# Exploring a nanobody interface with a NIPSNAP domain

The target, a NIPSNAP domain-containing protein from Chloroflexota: MIVERLVFTAKFGQGDTVVTAFKEWQERFNARFGLSARLLVDVTGPMFTVVVENEYRDMAHMAEVGARERAFFAEPEFQQWFARWSNAVEQGARELYEVVA

The starting nanobody: QVQLQESGGGLVQPGGSLRLSCAASGDTSRIYLTGWYRQAPGHQRELVAVKFPNGYTDYTESVKGRFTISRDNARKMVYLQMNSLKPEDTAVYYCNALKILDFGTEFRFNNYWGQGTQVTVSS

Predicted structure:
């Protein structure tokens, strides 16, 4: 099992914008990809951190879902959603973990 | 690293027009979207216009039909044509570029901003 964490650094005071956007993603688009994300925010550590955490069966499953997501990126529905929050983020990066227990 | 430089701001009367320009330099590969934002005194920075790679554009409601975002890829320029300007359009305007690296397992998401150009709409 692979855990993906998309780690975003939001602009000062804009973490709620990012959280709200990803809650909307789950409500509107979750069934399209068969995924359920966990949303995490900092309790300690760098302020205004938002983590979107997904699970995949393996790297092949992650690649398959990624291809379907990239195809969706051209649709106006995605682009309207993306524009509402992407400005609230300074940077983001992916972290991948293997579940060993 | 992307550097963005805005130009074309200034003082204009209500009903007038301005064209803002944004020159991109440095590593401009993998720019996913470009946009214009503005910030008036006492307000948060707000989206004005955004342009996606497939040509899709979106605008904040108050500028629809008056403002047009365009892009010249050969010159690495982004433009904002502003027509029928109103005093409410007075703000510092910022050019924005979002780079996404998505290659293999690598993913990076970085926003870049210019220094801003002042637009003042006043009699």
């Amino acid at each position: 099992m692979i855990v993906e964490r998309l780690v975003f650094t939001a602009k000062f005071g804009q973490g709620d914008t990012v959280v709200t956007a990803f809650k909307e993603w789950q409500e509107r688009f979750n069934a399209r990809f068969g995924l359920s994300a966990r949303l995490l925010v900092d309790v300690t550590g760098p302020m205004f951190t938002v983590v979107v955490e997904n699970e995949y069966r393996d790297m092949a499953h992650m690649a398959e879902v990624g291809a379907r997501e990239r195809a969706f990126f051209a649709e106006p529905e995605f682009q309207q959603w993306f524009a509402r929050w992407s400005n609230a983020v300074e940077q983001g990066a992916r972290e991948l973990y293997e579940v060993v227990a | 690293q992307v550097q963005l430089q805005e130009s074309g701001g200034g003082l204009v009367q209500p009903g007038g027009s301005l064209r803002l320009s944004c020159a991109a330099s440095g590593d401009t590969s993998r720019i996913y979207l470009t946009g214009w934002y503005r910030q008036a005194p006492g307000h948060q920075r707000e989206l004005v216009a955004v342009k996606f790679p497939n040509g899709y554009t979106d605008y904040t409601e108050s500028v629809k039909g008056r403002f047009t975002i365009s892009r010249d890829n050969a010159r690495k320029m982004v433009y904002l044509q502003m027509n029928s300007l109103k005093p409410e359009d007075t703000a510092v305007y910022y050019c924005n570029a979002l780079k996404i690296l998505d290659f293999g397992t690598e993913f990076r998401f970085n926003n870049y901003w210019g220094q801003g150009t002042q637009v003042t709409v006043s009699s």

The site combines a helical stretch of the target, including F73, Q79, F82, A83 and S86, with strands carrying F8 and E90 to R94. Numbering is sequential along each chain rather than following an antibody scheme.

All structures and outcomes here are computed predictions, with no laboratory measurement. Each trial makes a binder mutation in the reference, the best design so far, which is initially the starting nanobody.

## Trial 1: Y32F

Y32 in CDR1 packs against target F82. Does Y32F damage the interface?

Yes, predicted binding suffers, and the model cannot place the variant reliably. Only a hydroxyl is removed, so that group may matter, though the starting contacts do not show why.

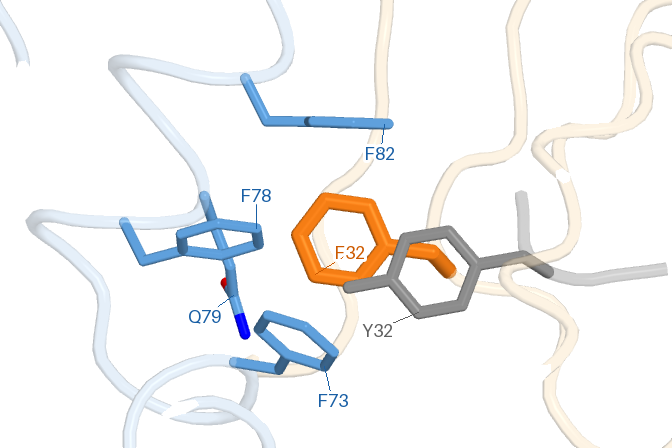
Y32F beside target F73, F78, Q79 and F82, with the old side chain gray, the new one orange and target residues blue. In every panel, a dashed line is a polar contact in that particular model; the description keeps to bonds found in a majority of the models.

## Trial 2: T105E

T105 in CDR3 rests against target L96. How does T105E compare with the reference?

It falls short in predicted affinity, with no dependable binding geometry. A longer, charged side chain may be unwelcome beside leucine.

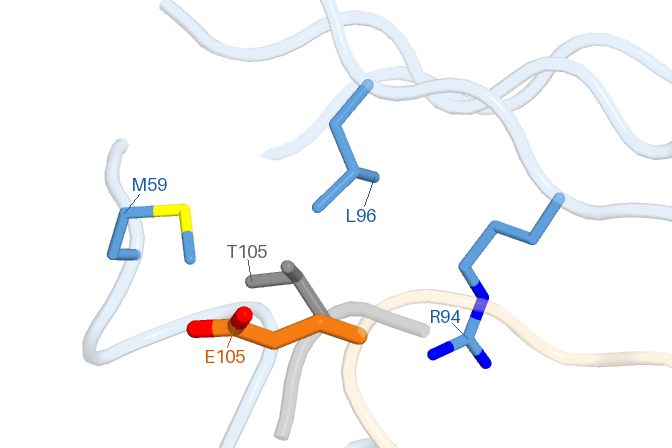
T105E with target M59, R94 and L96.

## Trial 3: T105W

Tryptophan offers a broad ring where threonine meets target L96. Is the binder improved by T105W?

It appears not: modelled binding worsens and the placement is uncertain. Since an uncharged replacement also loses ground, size may be the problem.

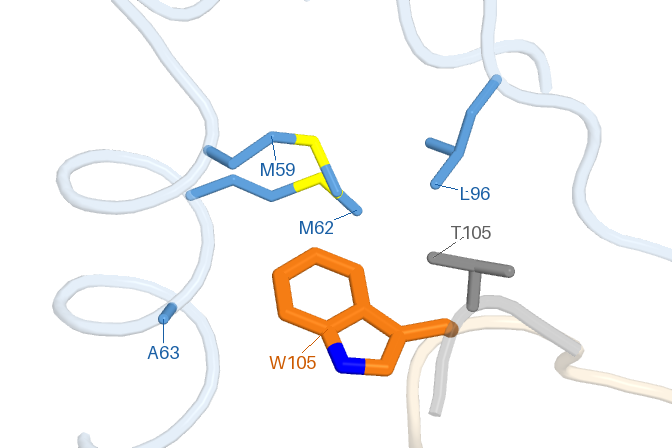
T105W with target M59, M62, A63 and L96.

## Trial 4: Y32L

Leucine replaces the aromatic Y32 that lies against target F82. Suppose someone claims Y32L makes a better binder: do you agree?

Disagree; it is predicted to bind far worse, and no convincing complex emerges. Losing the ring as well as the hydroxyl may explain the steeper drop than with phenylalanine.

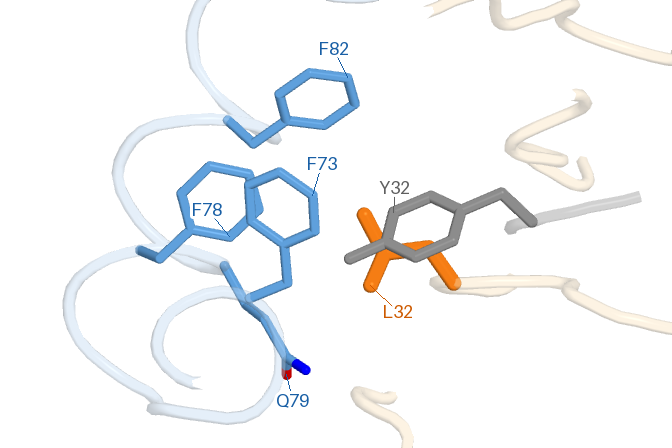
Y32L with target F73, F78, Q79 and F82.

## Trial 5: V50T

V50 in CDR2 only grazes target A83. Does V50T, which exchanges a methyl for a hydroxyl, harm the interface?

Yes, predicted binding suffers greatly, and the docking becomes unreliable. So light a contact hardly explains this, but valine may support nonpolar packing within the nanobody.

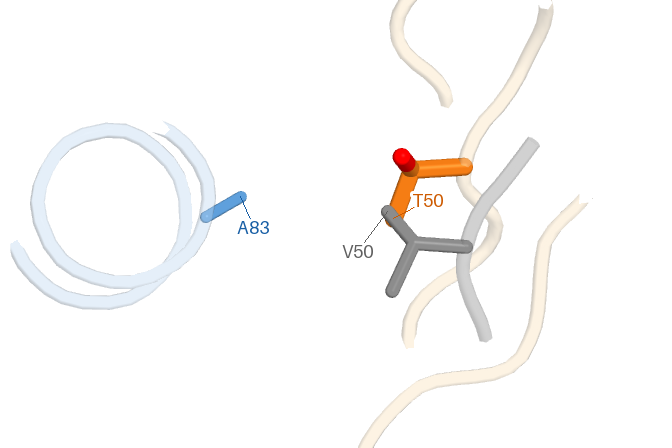
V50T with target A83.

## Trial 6: F109A

F109 in CDR3 nestles among target F8, F82, W85, S86, V89, Q91 and G92, and forms a backbone hydrogen bond with G92. How does F109A measure up?

It falls far below the reference in predicted affinity and has no trustworthy placement. Alanine probably leaves this largely hydrophobic pocket empty.

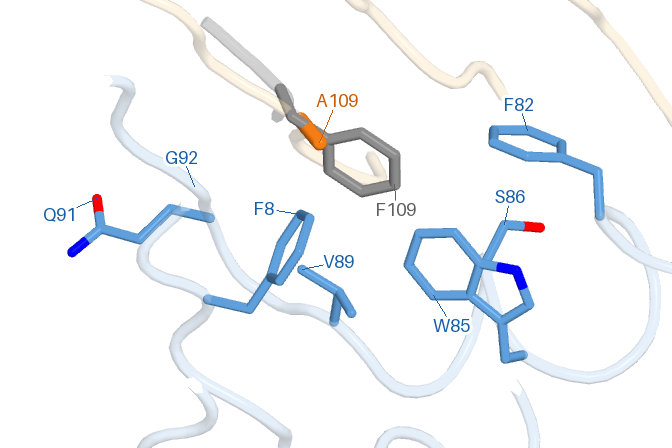
F109A with target F8, F82, W85, S86, V89, Q91 and G92.

## Trial 7: T105F

Phenylalanine puts a purely nonpolar ring where T105 touches target L96. Does T105F improve the binder?

Apparently not; computed binding weakens, leaving the arrangement in doubt. Glutamate, tryptophan and phenylalanine are all larger than threonine, suggesting limited room or a loop shape that favors threonine.

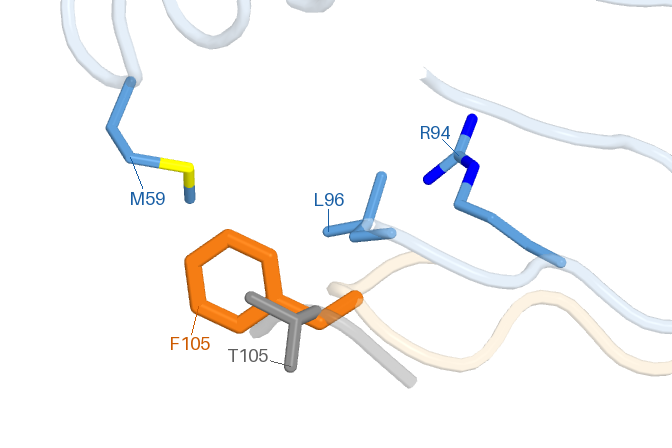
T105F with target M59, R94 and L96.

## Trial 8: N110R

N110 in CDR3 brushes target E90 and Q91. Would you agree that N110R, adding positive charge near that glutamate, makes a better binder?

Disagree; it is expected to bind worse. The modelled complex is too uncertain to show a salt bridge or explain the loss.

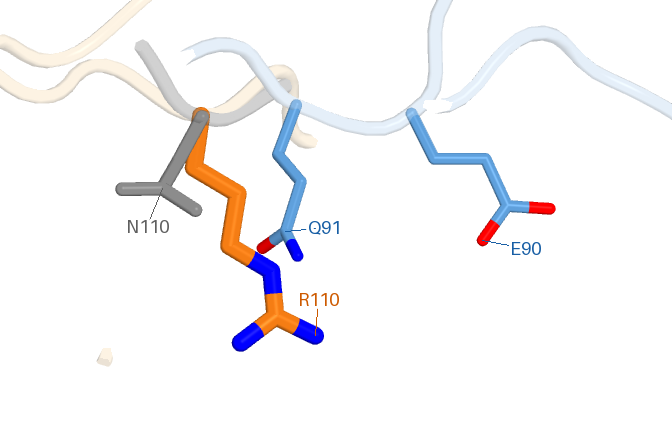
N110R with target E90 and Q91.

## Trial 9: F52E

F52 in CDR2 lies across target Q79, F82 and A83. Is F52E damaging?

Yes, predicted binding drops sharply, and the model settles on no clear orientation. Glutamate probably sacrifices aromatic packing while pressing a charge against a mostly nonpolar patch.

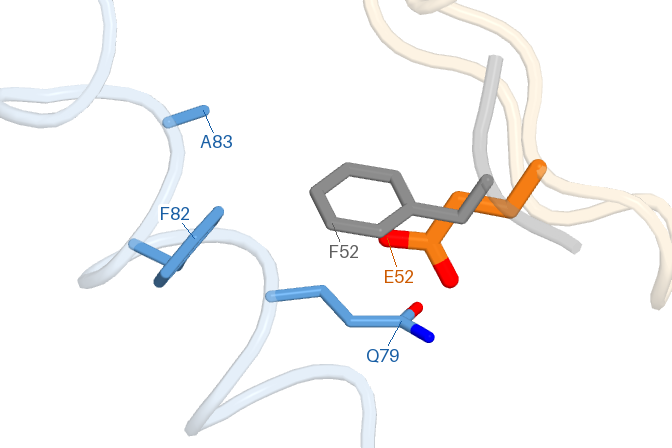
F52E laid onto the earlier design's pose, with target Q79, F82 and A83.

## Trial 10: F103T

F103 in CDR3 has no persistent contact with the target. How does F103T compare with the reference?

It outperforms it in predicted binding and becomes the new reference. T103 makes no lasting contact either, but neighboring G104 gains a backbone hydrogen bond to target R94. Removing the ring may let the loop settle more favorably.

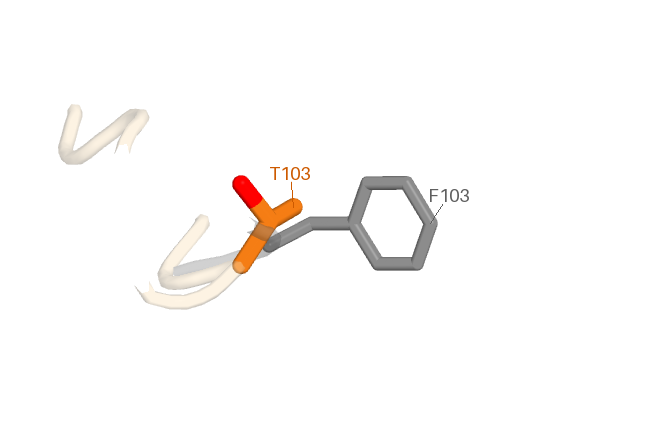
F103T, with no target residue close enough to be drawn.

## Trial 11: L98N

L98 in CDR3 leans on target F82. Is the binder improved by the polar mutation L98N?

It appears not; predicted binding is about the same, so leucine stays. N98 still meets F82, binder I100 joins it there, and binder Y32 gains packing on target F73 and F78. These additions may offset the loss of leucine's hydrophobic surface.

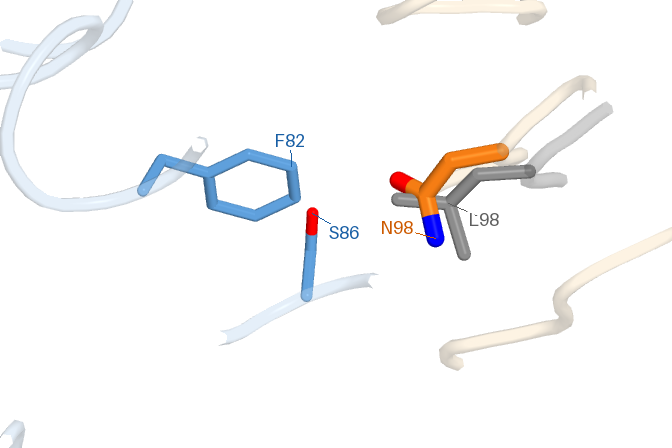
L98N with target F82 and S86.

## Trial 12: L33M

L33 in CDR1 also packs against target F82. Do you accept the claim that L33M makes a better binder?

Agree; it is predicted to bind better and joins F103T in the reference. M33 reaches target A83 as well as F82, while binder Y32 gains contact with target F73 and F78. Flexible, unbranched methionine may follow the helix surface more closely.

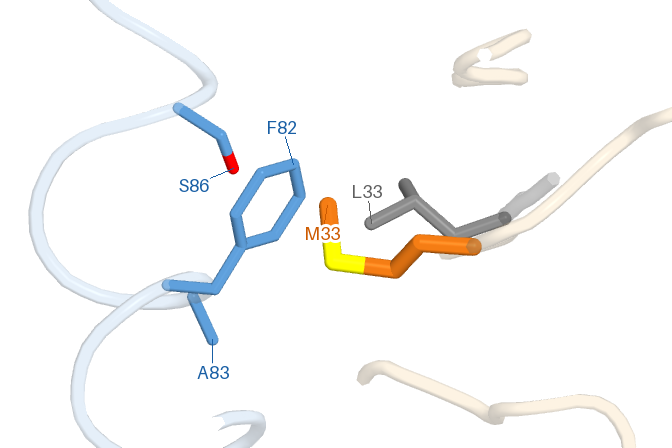
L33M with target F82, A83 and S86.

## Trial 13: Y32M

Y32 now packs against target F73, F78 and F82 and hydrogen-bonds to the backbone of F73. Does Y32M hurt the interface?

Yes, modelled binding suffers. Methionine keeps the packing partners, and binder L98 picks up target S86, but the hydrogen bond disappears. Every replacement tried here lacks tyrosine's hydroxyl, which supports a role for that group.

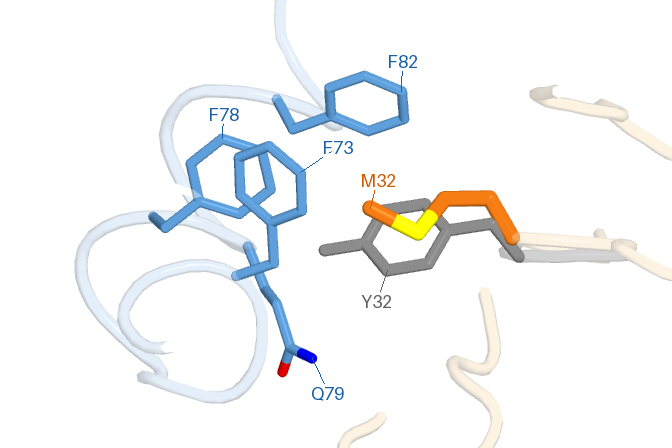
Y32M with target F73, F78, Q79 and F82.

## Trial 14: N111Y

N111 in CDR3 hydrogen-bonds to the backbone of target S86 and V89, and its own backbone pairs with target E90. How does N111Y fare against the reference?

It falls far short in predicted affinity. Tyrosine packs on and hydrogen-bonds to S86, but the original backbone bonds vanish and binder F109 loses its packing on target Q91 and G92. Although binder Y56 gains packing on target Q80, the bulky ring probably displaces CDR3.

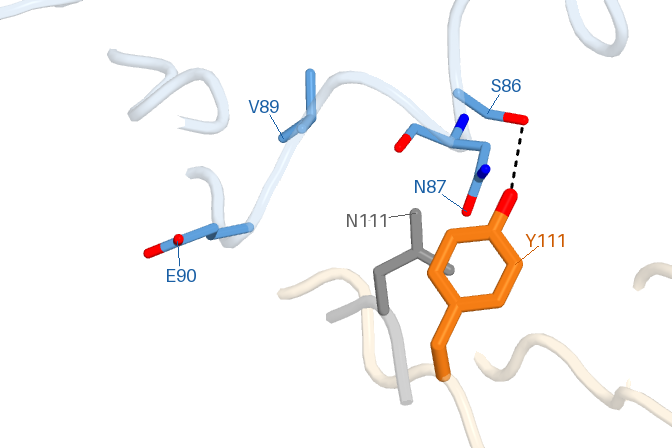
N111Y with target S86, N87, V89 and E90.

## Trial 15: F109W

F109 occupies the pocket lined by target F8, F82, W85 and V89. Is the larger ring of F109W an improvement?

It appears so: predicted binding strengthens, and the mutation is carried forward. W109 retains the pocket contacts and the backbone bond with target G92, adding a hydrogen bond to the backbone of V89. Elsewhere, binder Y56 gains packing on target Q80 and binder Y32 leaves target F78. The indole probably helps by combining aromatic bulk with a hydrogen-bond donor.

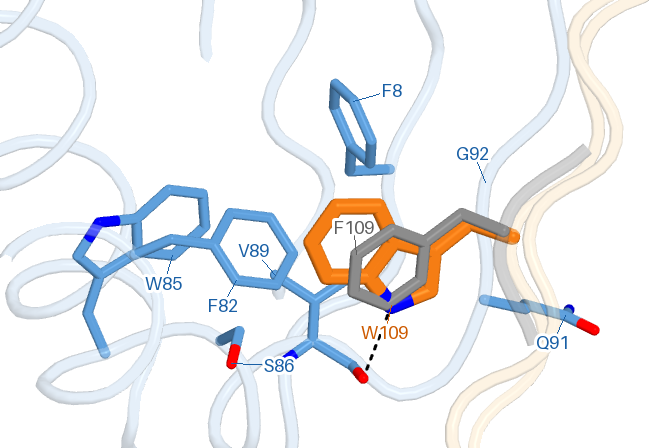
F109W with target F8, F82, W85, S86, V89, Q91 and G92.

## Trial 16: N111T

N111 packs against target E90 and bonds to the backbone of S86, V89 and E90. Would you agree that the small, polar N111T makes a better binder?

Disagree; it is predicted to bind far worse. Threonine only skims V89 and E90, and binder W109 loses its bond to V89. Added packing by binder Y32, I100 and T105 does not compensate. With both larger and smaller replacements losing these bonds, the reach and geometry of asparagine's amide seem important.

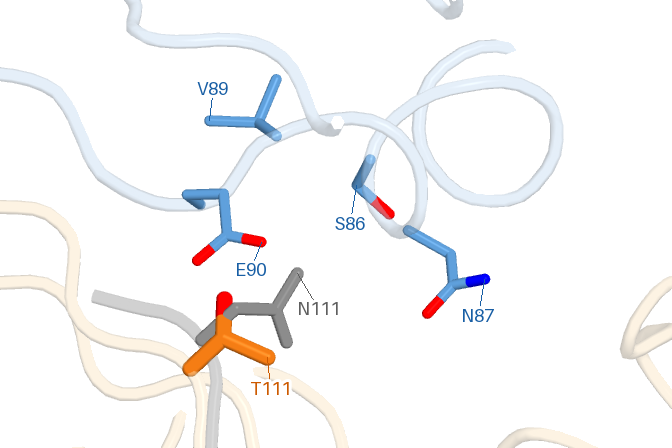
N111T with target S86, N87, V89 and E90.

## What this target wants from a binder

The best design carries L33M, F103T and F109W, and is predicted to bind far better than the start, with a confidently modelled interface.

Its sequence: QVQLQESGGGLVQPGGSLRLSCAASGDTSRIYMTGWYRQAPGHQRELVAVKFPNGYTDYTESVKGRFTISRDNARKMVYLQMNSLKPEDTAVYYCNALKILDTGTEFRWNNYWGQGTQVTVSS

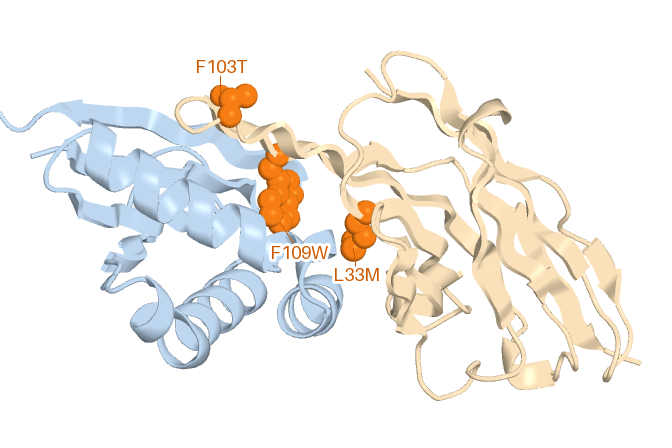
The final complex, with the target pale blue, the binder pale orange and side chains that differ from the start as orange spheres.

The predictions favor a CDR3 that follows the target's strand, with backbone bonds from binder F107, W109 and N111 to target R94, G92 and E90. Position 109 wants a large aromatic, with tryptophan the best tried, and 111 wants asparagine. Binder D102 also forms salt bridges with target R70 and R94, though no trial tests them.

On the helical side, the predictions favor hydrophobic cover around target F82 and A83: methionine at binder position 33, valine at 50 and phenylalanine at 52. Position 32 prefers tyrosine, which also bonds to the backbone of target F73. Position 98 tolerates leucine or asparagine, and threonine is preferred at 103 and 105.

The modelled results argue against removing the hydroxyl at 32, making 50 or 52 polar, enlarging 105, placing arginine at 110, emptying the pocket at 109, or disturbing the hydrogen bonds at 111.